Q: The target is a KTSC domain-containing protein from Pseudomonadota: MDTAIATRPAIPLVTVESSQIAAIGHDAATNTLAVQFPSKTDRPGSVYHYANFTAADYAAFQAAESKGKHFIHQIKPFEEKYPFTRIS

The starting binder is a nanobody, numbered sequentially along its chain: DVQLVESGGGLVQAGGSLRLSCAASGFTFSDRYMYWGRQAPGKGREWVSGISDDGITTYYASSVKGRFTISRDNAKNTLYLQMNNLKPEDTALYYCATLDIYSDDLEHASYYWGQGTQVTVSS

A: Every structure and outcome here is computed, and none has been confirmed by experiment.

Q: Can a binder with Tyr59Phe, Ile101Leu and Ser103Asn out-bind the starting template?

A: No, it is predicted to tie, so the template stays. In CDR2, Tyr59 rests against target Phe78 and hydrogen-bonds to target Glu80. Phenylalanine lacks the hydroxyl and only grazes target His73. The CDR3 substitutions lose faint contacts with target His73 and Gln20, so none of these interactions seems essential.

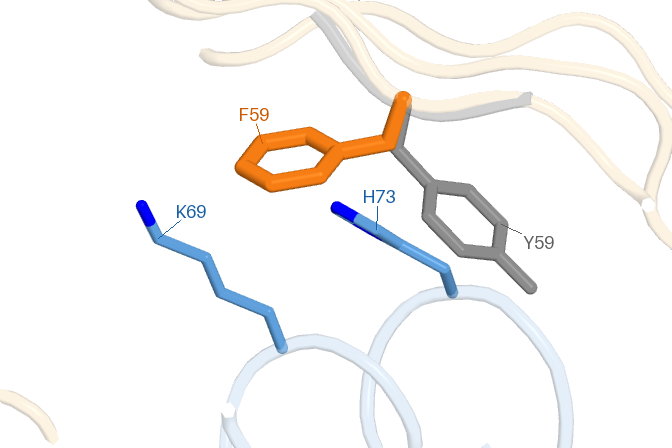
Tyr59Phe near target Lys69 and His73, with the old binder overlaid on the new pose, the old side chain gray, the new one orange and target residues blue. Each close-up shows one of several predicted models, with close polar atoms joined by dashes; some don't hold up in repeat predictions, and the text doesn't count them.

Q: Should I worry about Glu107Asn, or welcome it?

A: Worry: binding is predicted to worsen. This CDR3 glutamate forms a salt bridge with target Arg86, hydrogen-bonds to target Ser46 and Tyr48, and lies against target Phe37. The variant has no reliable pose, but a shorter, neutral asparagine probably cannot sustain that network.

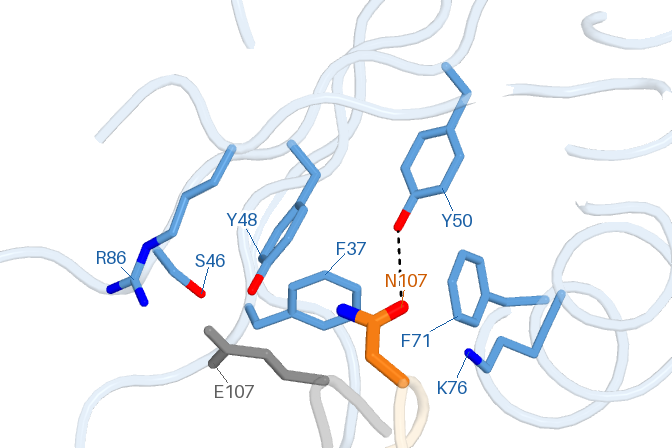
Glu107Asn among target residues including Phe37, Ser46, Tyr48 and Arg86.

Q: Is Tyr35Ile with Asp100Gly and Asp104Ser a downgrade?

A: No, a predicted upgrade, and it becomes the template. CDR1 position 35 switches from target Pro77 to His73, while neither new CDR3 residue holds a steady contact. Elsewhere, binder Glu46 gains a salt bridge with target Lys81, and binder Ala109 and Trp113 meet target Ile72 and Pro77, respectively. The smaller isoleucine may let the binder settle differently, but this round cannot apportion credit.

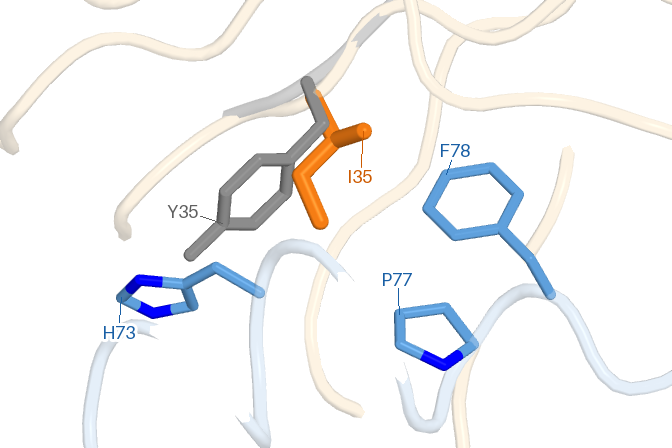
Tyr35Ile with target His73, Pro77 and Phe78, the old binder overlaid on the new pose.

Q: With Tyr111Leu, would the complex be more or less stable?

A: Far less stable, by prediction. Tyr111 in CDR3 lies against target Ile72, Lys76 and Pro77 and hydrogen-bonds to the Ile72 backbone. Leucine has neither the broad ring nor the hydroxyl, a likely cause, though its placement is uncertain.

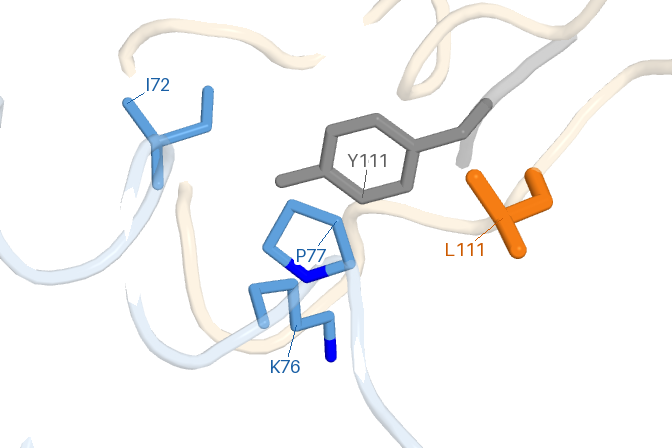
Tyr111Leu beside target Ile72, Lys76 and Pro77.

Q: Say Leu106Tyr goes in. Gain, loss or no real change?

A: A large predicted loss. Leu106 in CDR3 occupies a mostly nonpolar pocket formed by target Gln20, Ile21, Gly68, Phe71 and Ile72. No dependable pose emerges for tyrosine, which may be too bulky or too polar.

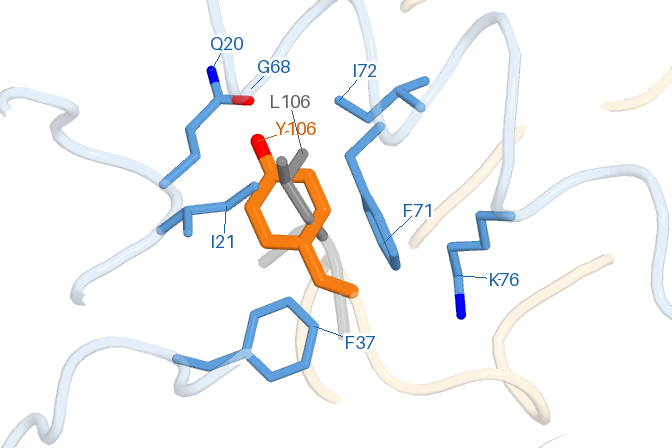
Leu106Tyr among target residues including Ile21, Phe71 and Ile72.

Q: Tell me whether His108Glu affects binding.

A: It doesn't appear to in the predictions, so histidine stays. His108 in CDR3 only brushes target Lys76, whereas glutamate forms a salt bridge with target Lys40. The cost of drawing those charges out of water may cancel the benefit.

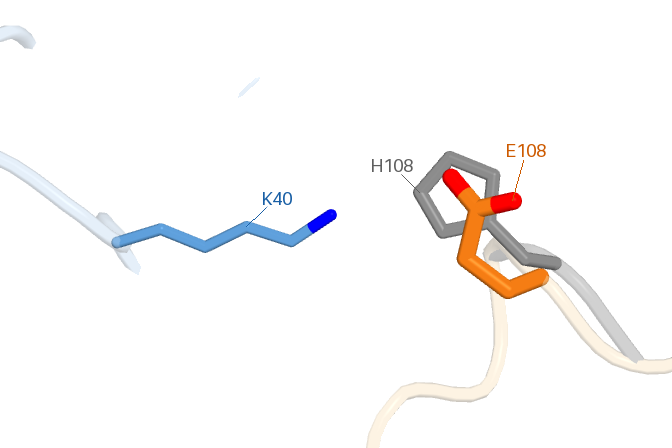
His108Glu beside target Lys40.

Q: Can Leu106Phe out-bind the template?

A: No, it is predicted to fall far short. Leucine's fit against target Ile21, Phe71 and Ile72 gives way to an unresolved pose. Since phenylalanine has no hydroxyl, ring size or shape is the likelier problem for both aromatics.

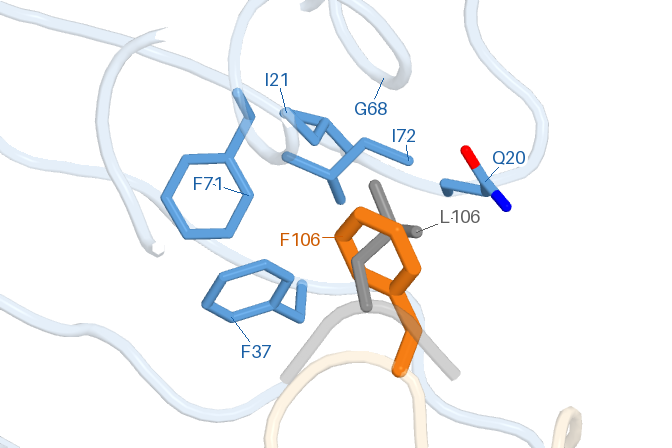
Leu106Phe among target residues including Ile21, Gly68 and Phe71.

Q: Is His108Ala cause for concern or for hope?

A: Concern, as binding is expected to weaken. Alanine skims target Lys76 just as histidine does, and binder Glu107 even gains a salt bridge with target Lys40. The contacts don't explain this loss.

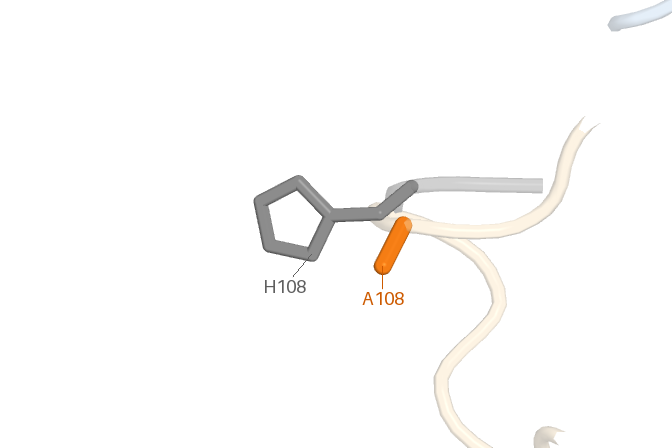
His108Ala, with no target residue near enough to draw.

Q: Should Tyr33Leu with Ser104Asn and Ala109Val count as a downgrade?

A: No, a lateral move in predicted binding, and the template stands. In CDR1, Leu33 keeps tyrosine's contact with target His73 and adds Ile72. In CDR3, Asn104 gains a hydrogen bond to target Gln20, while Val109 keeps target Lys76 but loses Ile72. Binder Leu99 and Tyr111 also stop packing against Ile72, and binder Glu46 loses its salt bridge, so gains and losses plausibly balance.

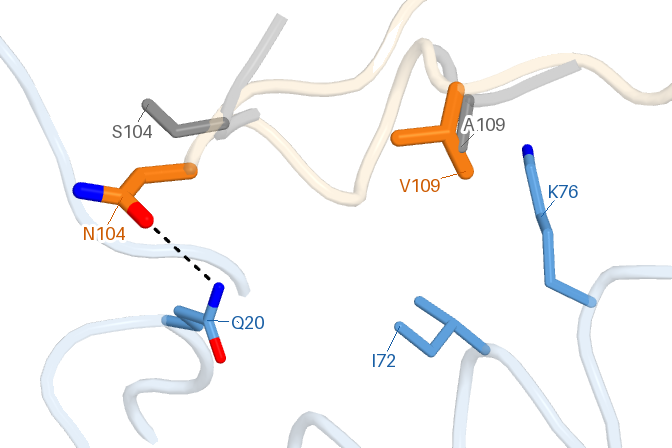
Ala109Val and Ser104Asn with target Gln20, Ile72 and Lys76.

Q: Would His108Ile make the complex more or less stable?

A: Less stable, as modelled. Histidine makes only glancing contact with target Lys76, and the variant cannot be placed reliably. With glutamate tolerated and both alanine and isoleucine worse, this position may prefer a polar side chain.

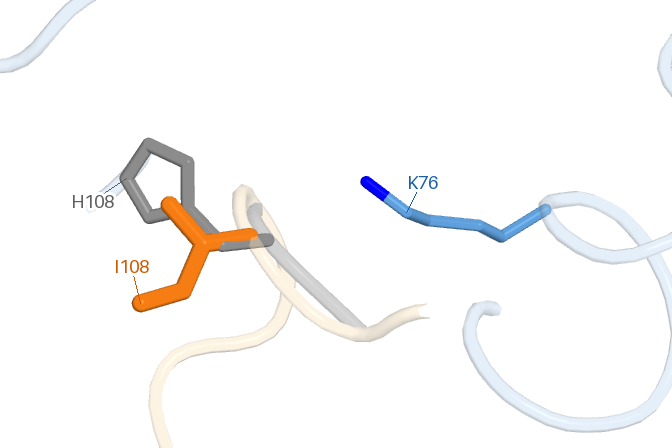
His108Ile beside target Lys76.

Q: Suppose Tyr33Gln, Leu99Arg and Asp105Phe go in together. Gain, loss or neither?

A: A large computed loss. In the template, Tyr33 leans on target His73, while Leu99 and Asp105 in CDR3 meet target Ile72 and graze Lys40, respectively. The new pose is uncertain. A charged arginine may suit nonpolar Ile72 poorly, but no single substitution can be blamed.

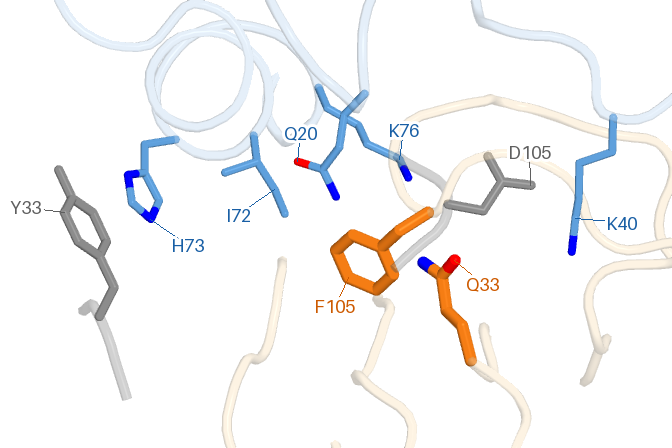
Asp105Phe and Tyr33Gln with target residues including Lys40, Ile72 and His73.

Q: Does combining Ile35Tyr, Tyr102Asp and Leu106Ile affect binding?

A: It seems to: predicted binding weakens. Beforehand, Ile35 sits against target His73, Leu106 fills its pocket, and Tyr102 in CDR3 has no lasting contact. With simultaneous changes and no trustworthy pose afterwards, the cause stays open.

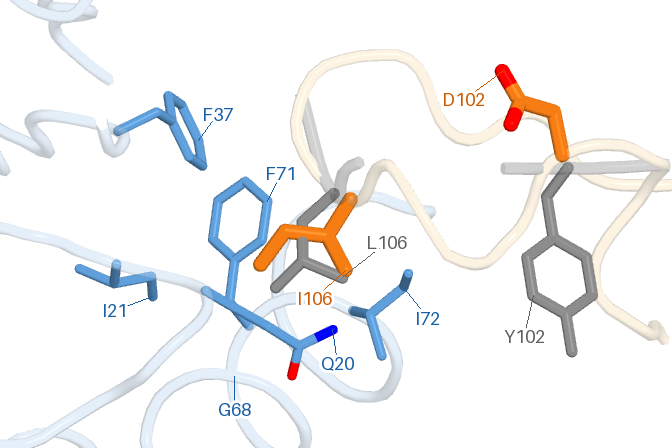
Leu106Ile and Tyr102Asp with target residues including Gln20, Phe71 and Ile72.

Q: Can Leu106Ile alone out-bind the template?

A: Yes, it is predicted to, and it becomes the template. Isoleucine keeps leucine's pocket partners and also reaches target Phe37, although binder Leu99 and Ala109 lose their packing. The same volume, branched differently, apparently fits better. The previous round's loss therefore probably involves its other substitutions.

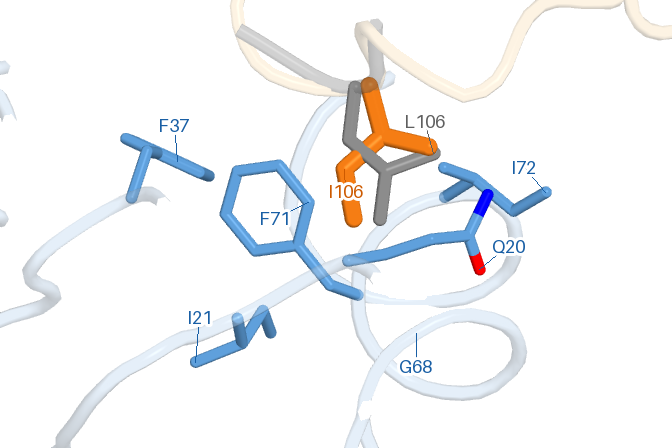
Leu106Ile among target residues including Ile21, Phe37 and Phe71.

Q: Should I be wary of Ile35Tyr alone, or hopeful?

A: Wary: predicted binding worsens greatly. Tyrosine meets target Pro77 instead of His73, and the pose shifts. In the binder's framework, Gln39 loses its hydrogen bond to target Glu80, and Glu46 its salt bridge with target Lys81. This suggests that the compact isoleucine lets the framework reach the target.

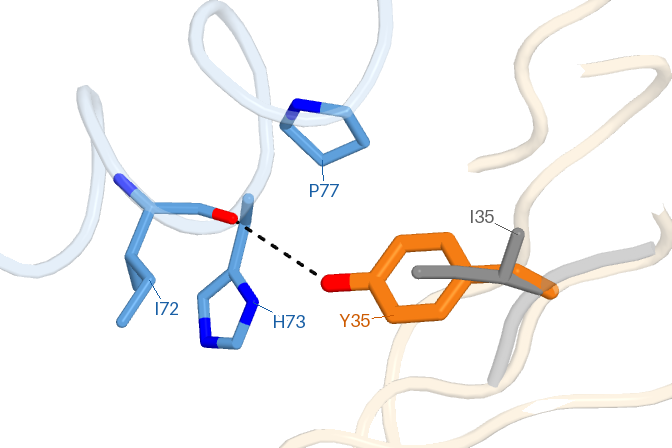
Ile35Tyr with target Ile72, His73 and Pro77, the old binder overlaid on the new pose.

Q: With Tyr33Trp, would the complex be more or less stable?

A: About equally stable in the model, so tyrosine stays. Tryptophan keeps the contact with target His73 and extends to Lys69, but the extra ring surface brings no evident benefit.

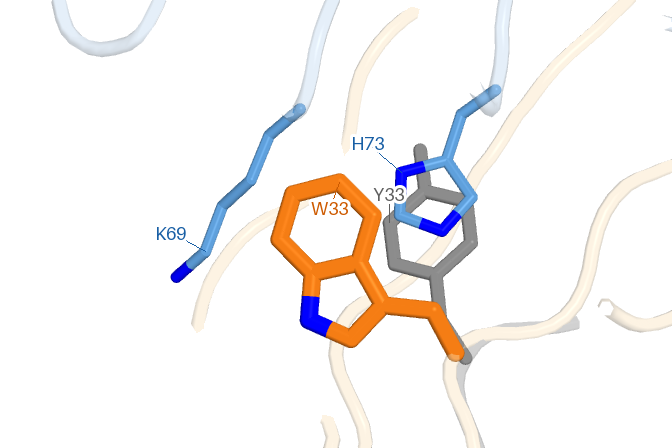
Tyr33Trp beside target Lys69 and His73.

Q: Say the binder takes Tyr33Lys, Tyr59Val and Ile106Val. Gain, loss or no real change?

A: A large predicted loss. In the template, Tyr33 contacts target His73, Tyr59 just brushes target Gln74, and Ile106 fills the pocket. The variant has no credible pose. Valine may underfill the pocket and lysine may replace a ring poorly, but their effects cannot be separated.

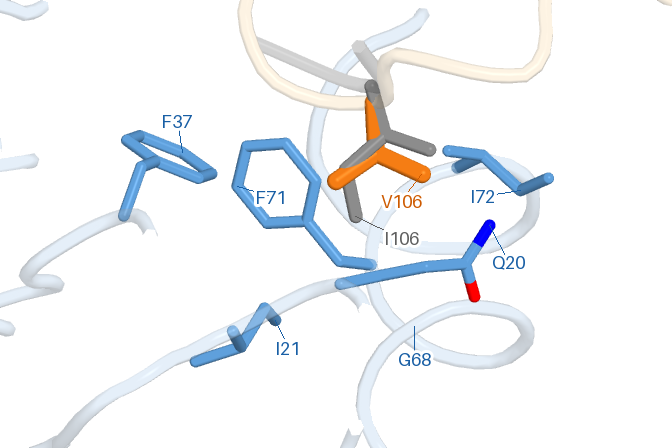
Ile106Val among target residues including Ile21, Phe37 and Ile72.

Q: Tell me whether Gly100Lys affects binding.

A: It seems to: predicted binding improves greatly, making this the template. Neither glycine nor lysine at this CDR3 position touches the target steadily, so the contacts offer no explanation. An effect on loop shape or overall charge is only a possibility.

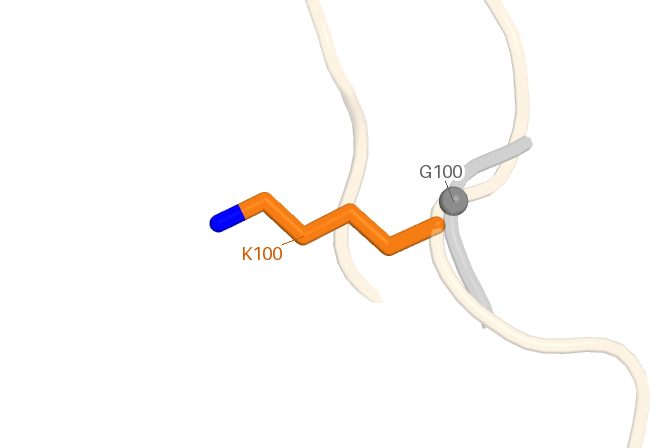
Gly100Lys, with no target residue near enough to draw.

Q: Which design comes out best?

A: The one carrying Tyr35Ile, Asp100Lys, Asp104Ser and Leu106Ile. It ranks far above the start, and its interface is confidently predicted: DVQLVESGGGLVQAGGSLRLSCAASGFTFSDRYMIWGRQAPGKGREWVSGISDDGITTYYASSVKGRFTISRDNAKNTLYLQMNNLKPEDTALYYCATLKIYSSDIEHASYYWGQGTQVTVSS

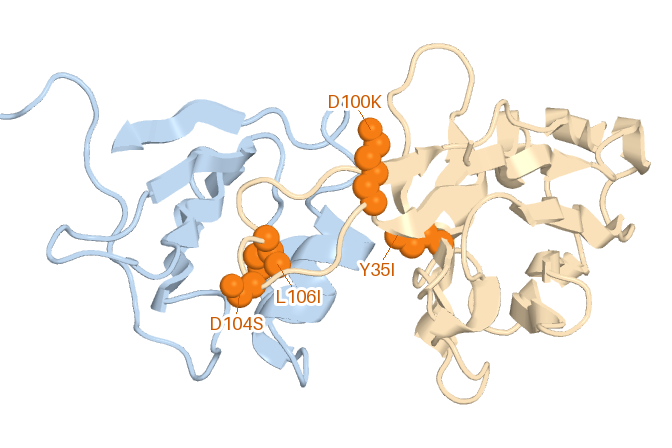
The whole final complex, with the target pale blue, the binder pale orange and side chains that differ from the start as orange spheres.

Q: What does this target want from a binder?

A: In CDR3, the predictions favor isoleucine at 106 for the pocket around target Ile21, Phe37, Phe71 and Ile72. They favor glutamate at 107 for hydrogen bonds to target Ser46 and Tyr48, and tyrosine at 111 to cover target Ile72, Lys76 and Pro77. Lysine at 100 and a polar residue at 108 are preferred for reasons the contacts leave unclear.

They also favor a compact, nonpolar isoleucine at 35, against target His73 and Phe78. It appears to let the framework join in, with binder Gln39 and Glu46 engaging target Glu80 and Lys81, and binder Trp47 and Trp113 meeting target Phe78. Binder position 33 accepts either tyrosine or tryptophan against target His73.

The predictions disfavor aromatic rings at 106, tyrosine at 35, asparagine at 107, leucine at 111, and alanine or isoleucine at 108. An added contact, such as the salt bridge from binder Glu108, is not enough by itself to improve predicted binding.